Mutation series on a minibinder against a Pseudomonadota DNA-binding protein

The target was a DNA-binding protein from Pseudomonadota: MQGELHSYIANNVTKGDVIPHSGGCRKIRWTLQGKGKSAGIRVIYYNQLENGVINLLLAYAKSKQENIPSHILKQIVKELDNG

The starting minibinder had 94 residues: EPIPDDVAILLMTEYARRNGRYVVARSYAIDIPSRDSTRPRQPVAASVDGMSARNARLFLAAARIAAAAIGDYVFTLERDPDTGKPQIVLTPAQ

Co-folded model of the target and the binder:
């Protein structure tokens, strides 16, 4: 299940909505399959596949989490770009 | 099993190319209980064995910033005292 999400993102990196002022993060809704539940999961990711390198993905149940502020996401991107 | 609705999952993924597509070679995951979780707030450890030192450092940096926004946890990179293997420890913020 998580492998399906990672593979989807890696091969569909432009499908997510751009999060303004986040330094390039995107968000997408992901629906669980094969478990008998339909749960809204928010996924935030930052793609560095041009370097063949690690993506940050954050997945959480939408009903329990407010949006992560874009300035926090930008700090994360700065750390990933500088490493 | 369903993803708990009181947990955020932080993921880091290493990819390989196969037939012109990216596939997951390895992934690492840390469950971060949310601020409004009913779970007891206790230290949690997550293995990062097999991750390069550079990637572990980057994952820790991203995790620290994300966890501050989600669940008020402090992340440290440590070695498991029993196995000597690297792990990330999540400690509730005070």
């Amino acid at each position: 299940m998580q492998g399906e999400l990672h593979s989807y993102i890696a091969n569909n990196v432009t499908k997510g909505d751009v999060i303004p002022h986040s330094g390039g993060c995107r968000k997408i809704r992901w629906t669980l399959q094969g478990k008998g539940k339909s749960a809204g999961i928010r996924v935030i990711y930052y793609n560095q596949l041009e370097n063949g390198v690690i993506n940050l993905l954050l997945a959480y149940a939408k009903s329990k989490q407010e949006n992560i502020p874009s300035h926090i996401l930008k700090q994360i991107v700065k750390e990933l770009d500088n490493g | 099993e369903p993803i708990p609705d009181d947990v955020a999952i932080l993921l880091m993924t290493e990819y390989a190319r196969r037939n012109g597509r990216y596939v997951v070679a390895r992934s690492y995951a840390i469950d971060i209980p949310s601020r409004d979780s009913t779970r007891p707030r206790q230290p949690v450890a997550a293995s990062v064995d097999g991750m390069s030192a550079r990637n572990a450092r980057l994952f820790l940096a991203a995790a620290r910033i994300a966890a501050a926004a989600i669940g008020d946890y402090v992340f440290t990179l440590e070695r498991d005292p029993d196995t000597g293997k690297p792990q990330i420890v999540l400690t509730p913020a005070q």

All structures and changes in binding described here were computed, with none measured by experiment.

R21->K made little difference to predicted binding. In the binder's second strand, arginine had rested against target N11, whereas lysine found no lasting partner. That contact appeared dispensable, and the starting design remained the parent.

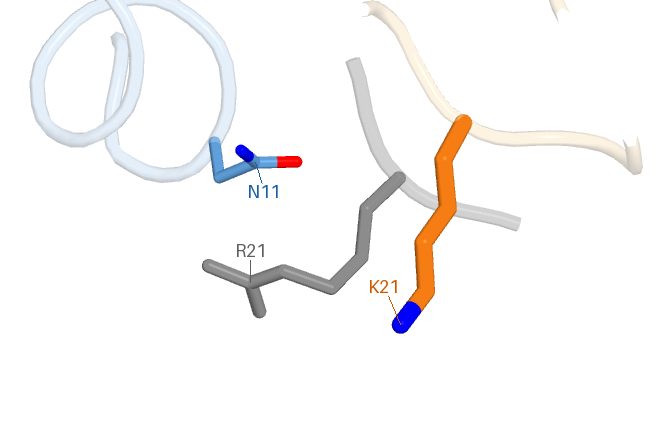
R21->K beside target N11, with the old side chain in gray, the new one in orange and target residues in blue. The close-ups each come from a single predicted structure, whose polar contacts are dashed; a bond that most other predictions lack is treated as absent in the text.

The L58->K variant was predicted to associate with the target more readily than the parent. In the binder's first helix, lysine kept leucine's packing against target L80 and G83 and added a hydrogen bond to target Q48. Its long carbon chain and polar tip probably suited this mixed surface. Binder Y15 also gained contacts with target H6 and V53. This variant became the parent.

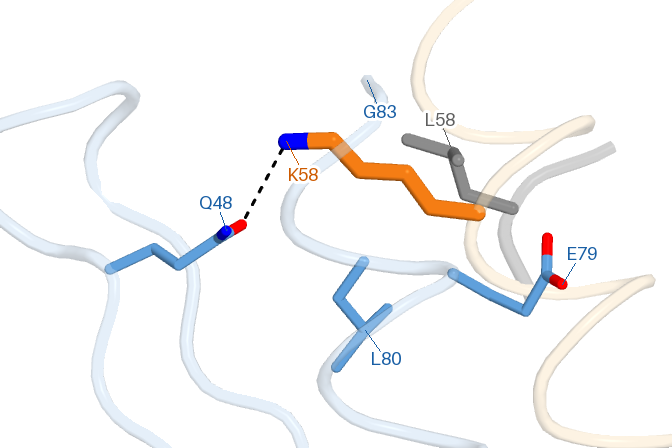
L58->K with target Q48, E79, L80 and G83.

Relative to the parent, E1->L/D6->L seemed to disfavor complex formation in the model. Both mutations replaced acids in the binder's N-terminal loop, yet L1 lost a faint contact with target M1 and L6 only grazed target K64. Binder D5 left that lysine as P4 bonded to it, and binder T13 switched its backbone pairing from target N55 to I54. Exposed leucines or the altered pairing may have been costly. Neither mutation was kept.

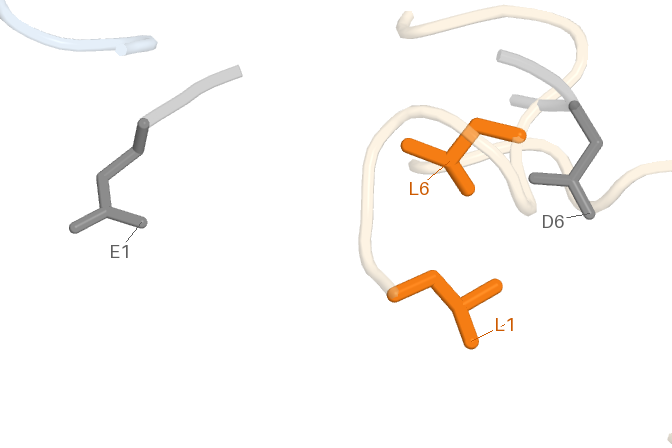
E1->L/D6->L, with the old binder laid onto the new pose.

E1->D/K58->R left predicted binding about the same. Arginine still lay against target L80 and G83, but its hydrogen bond went to the L80 backbone instead of Q48, and binder D1 had no stable contact. Either long, basic side chain seemed acceptable at binder position 58. The parent was unchanged.

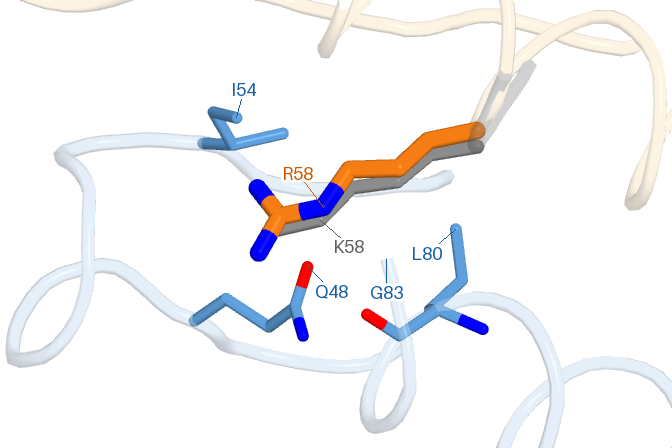
K58->R with target Q48, I54, L80 and G83.

With E1->D alone, the binder was expected to associate about as readily as the parent. The shorter acid traded a glancing contact with target M1 for packing against Q2, while binder Y15 and Y22 lost their packing against target V53. These shifts had no clear net effect, and E1 was retained.

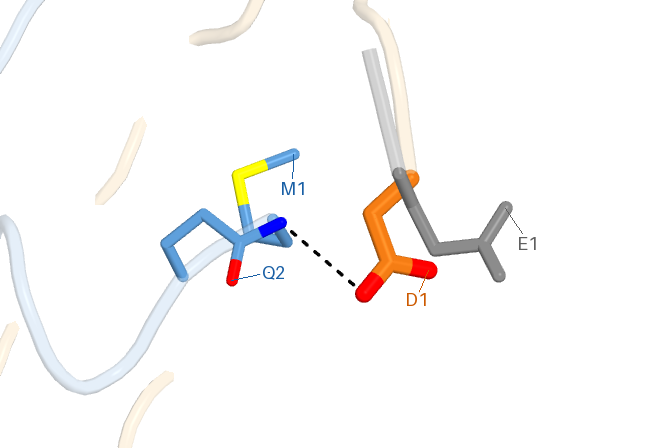
E1->D near target M1 and Q2.

Y15->F appeared to disfavor the modelled complex. In the binder's first strand, tyrosine had hydrogen-bonded to the backbone of target H6, which phenylalanine, lacking the hydroxyl, could not do. The ring stayed on target H6 and A10 but exchanged L49, V53 and N55 for I9, I54 and L56. Backbone pairing also slipped by one residue, from target V53 to I54 for binder position 15 and from target N55 to L56 for binder T13. The hydroxyl may have helped hold the strand in register. Y15 stayed.

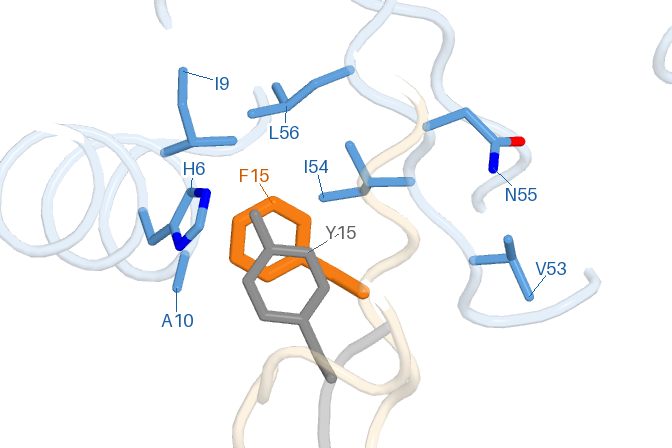
Y15->F among target H6, I9, A10 and V53 through L56.

I9->R/F75->A made predicted binding stronger. Binder position 9, in the first strand, kept its backbone hydrogen bond to target A59, and position 75, in the fourth strand, had no persistent target contact before or after. New contacts arose elsewhere: binder E14 and F59 met target I54 and L56, respectively, and binder S34 hydrogen-bonded to target Q65. The binder may have settled differently, but neither mutation could be credited alone. Both were carried forward.

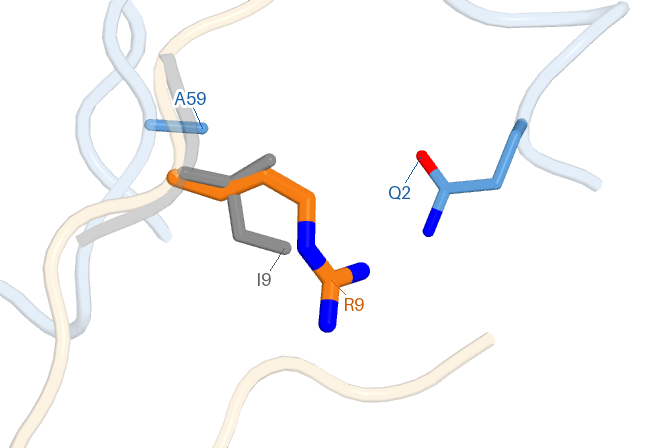
I9->R with target Q2 and A59.

The R9->L variant was computed to associate about as readily as its parent. The bond to target A59 survived, as suited an interaction between backbones. Binder S34 lost its bond to target Q65, while binder D36 no longer sat near the like charge of target E66. Arginine itself thus seemed unnecessary for the preceding gain, although it remained in the parent.

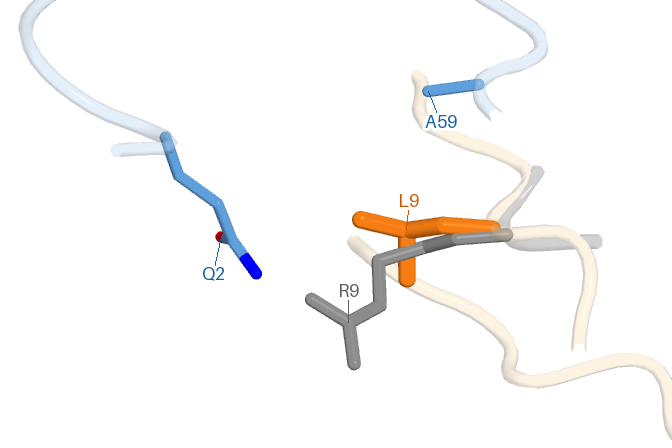
R9->L with target Q2 and A59.

Compared with the parent, I65->S/A69->L was predicted to disfavor complex formation. In the binder's first helix, isoleucine had covered target Q75 and I76, but the small, polar serine reached only I76. Leucine at binder position 69 met target I68 and P69, where alanine had met I72. The helix probably fitted this largely nonpolar patch less well, though the two effects were not separated. The pair was dropped.

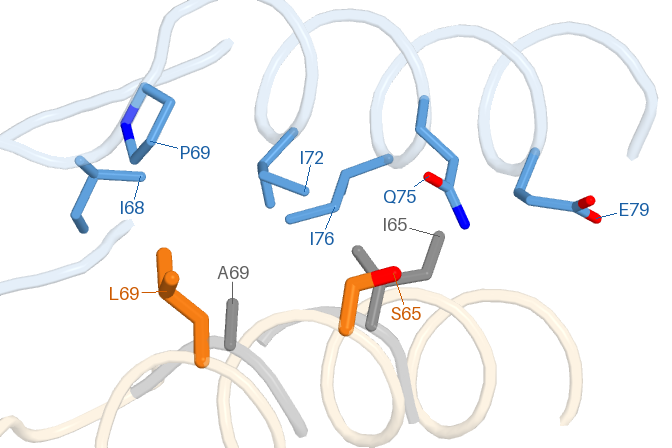
I65->S/A69->L with target I68, P69, I72, Q75, I76 and E79.

S27->Y made no appreciable difference to computed binding. Serine in the binder's second strand had only brushed target H6, and tyrosine only brushed target Q2. The large ring apparently found little to pack against at this edge of the interface, and it was not adopted.

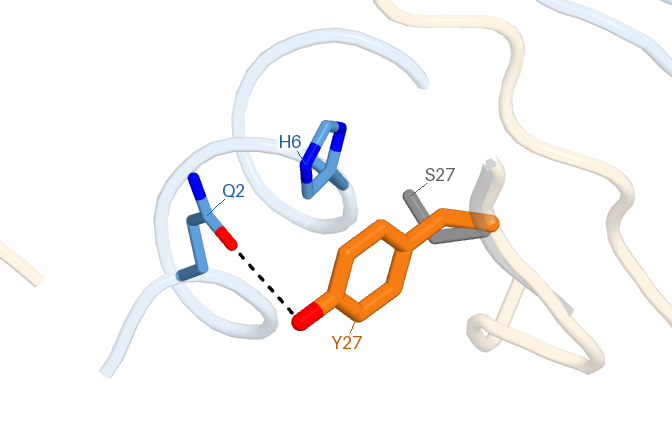
S27->Y near target Q2 and H6.

The E1->N variant was predicted to engage the target about as readily as the parent. A hydrogen bond from the binder's terminal backbone to target Q2 gave way to a light touch. Neither that bond nor the negative charge seemed important, and the parent stood.

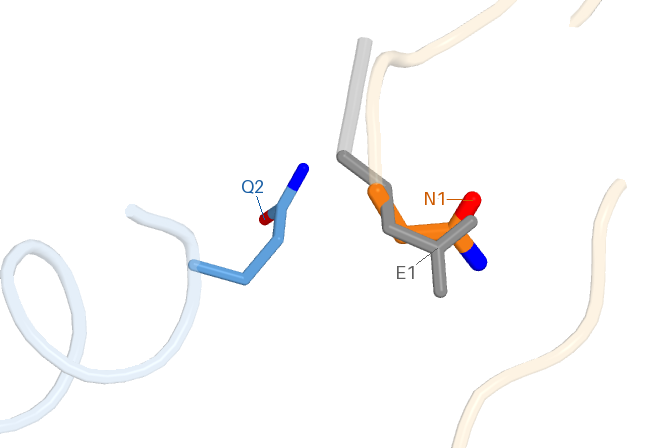
E1->N beside target Q2.

E1->N/T13->S seemed to leave modelled complex formation unaffected. Binder N1 again just skimmed target Q2. In the first strand, serine preserved threonine's hydrogen bond and packing with target H6, along with the backbone pairing to target N55. Threonine's methyl group appeared expendable while the hydroxyl remained. Neither mutation was carried forward.

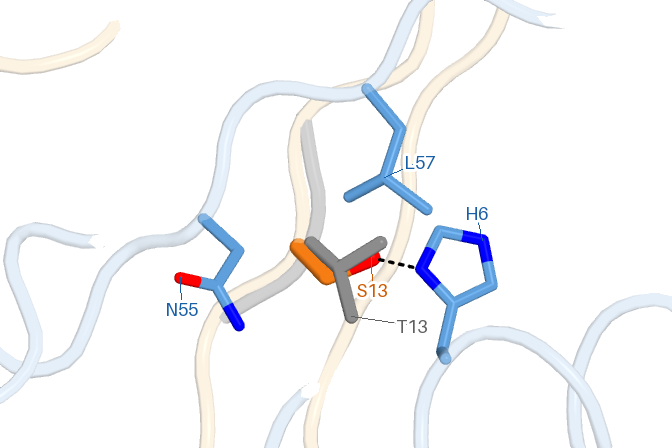
T13->S with target H6, N55 and L57.

T13->V strengthened predicted binding. Valine, which has a methyl in place of threonine's hydroxyl, gave up the hydrogen bond to target H6 but still packed against it and paired with the target N55 backbone. No new contact explained the gain. Valine's preference for strands, or the lower cost of burying a nonpolar group, may have contributed. This variant became the parent.

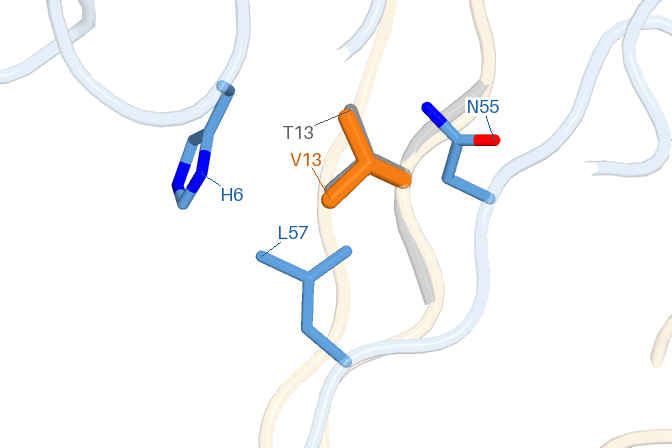
T13->V with target H6, N55 and L57.

The V13->A variant was predicted to associate far less readily than the parent. Alanine lost both the packing against target H6 and the backbone bond to target N55, and the binder shifted on the target. Binder M12 and E14 came away from target L56 and I54, and binder Y15 lost its bond to the target H6 backbone. With neither valine's bulk nor the hydroxyl of serine and threonine, alanine probably could not anchor this stretch of strand. V13 was kept.

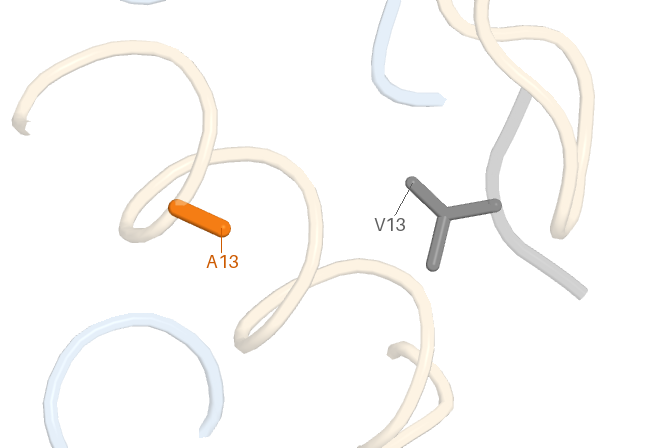
V13->A, with the old binder superimposed on the new pose.

Relative to the parent, N55->L/I70->Y appeared to disfavor the computed complex. In the binder's first helix, L55 made fuller contact with target I54 than asparagine had. Binder Y70 stayed on target I68 and hydrogen-bonded to target Q65, but lost isoleucine's contact with target L58. Binder Y15 also left target I54, and binder K58 moved its hydrogen bond from target Q48 to the L80 backbone. Lost nonpolar packing may have outweighed the additions, though neither mutation was tested alone. Both were discarded.

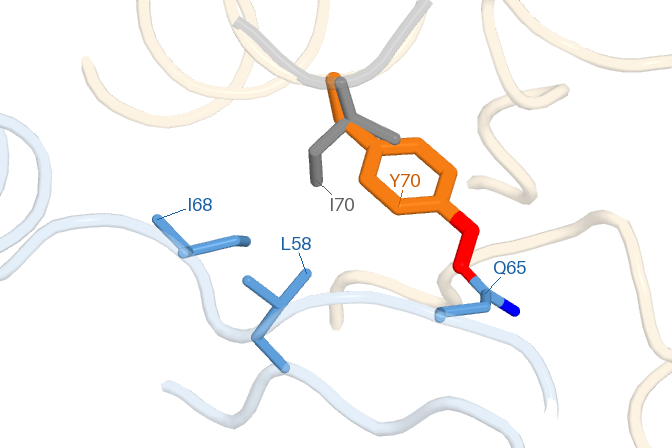
I70->Y with target L58, Q65 and I68.

Y22->F made predicted binding weaker. In the binder's second strand, both rings lay against target A10, L49 and V53, and the backbone kept its hydrogen bond to target N11, so the contacts did not account for the result. The hydroxyl may have suited a partly exposed site. Y22 was retained.

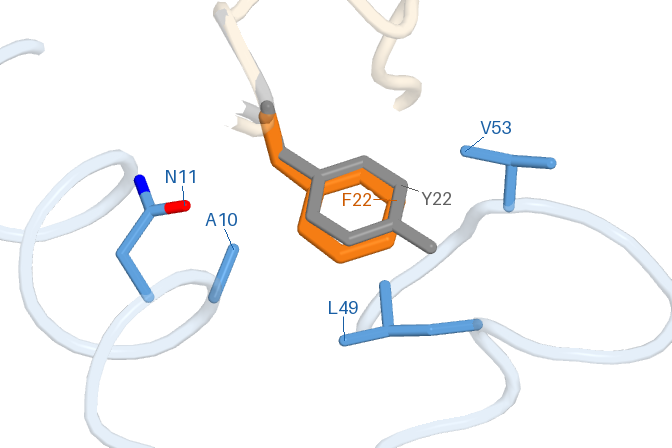
Y22->F with target A10, N11, L49 and V53.

The best design overall carried I9->R/T13->V/L58->K/F75->A. It was predicted to bind far better than the starting design, with a confidently modelled interface.

Its sequence was: EPIPDDVARLLMVEYARRNGRYVVARSYAIDIPSRDSTRPRQPVAASVDGMSARNARKFLAAARIAAAAIGDYVATLERDPDTGKPQIVLTPAQ

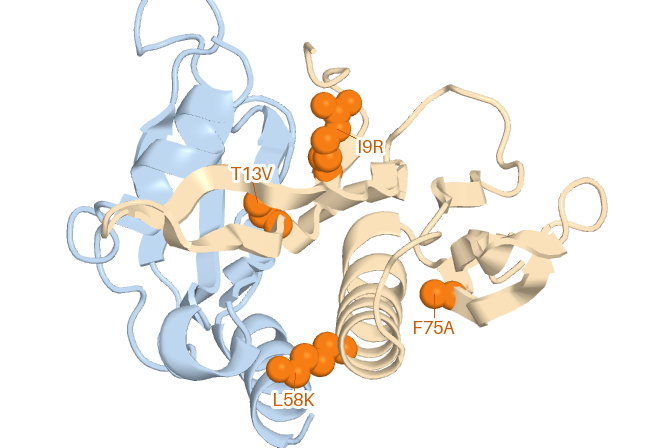
The whole final complex, with the target in pale blue, the binder in pale orange and side chains that differ from the start as orange spheres.

Taken together, the predictions favored a binder whose first strand paired with the target backbone, joining binder positions 9, 11, 13 and 15 to target A59, L57, N55 and V53. Nonpolar binder residues L10 and M12 covered target I54, L56 and L58 alongside. Position 13 did best with valine against target H6, ahead of threonine or serine. Tyrosine was preferred to phenylalanine at both 15 and 22, with the hydroxyl at 15 reaching the target H6 backbone.

In the binder's first helix, the models favored a long, basic side chain at 58 that could both pack against target L80 and G83 and donate a hydrogen bond. They also favored keeping binder I65, A69 and I70 against the patch formed by target L58, I68, I72 and I76. Alanine at binder position 75 was favored as part of a paired change, while positions 1, 9, 21 and 27 tolerated the single substitutions tried. The changes to avoid, by these predictions, were alanine at 13 above all, removal of the hydroxyl at 15 or 22, leucines replacing the loop acids at 1 and 6 together, and the paired mutations that reshaped the helix face at 65 and 69 or at 55 and 70.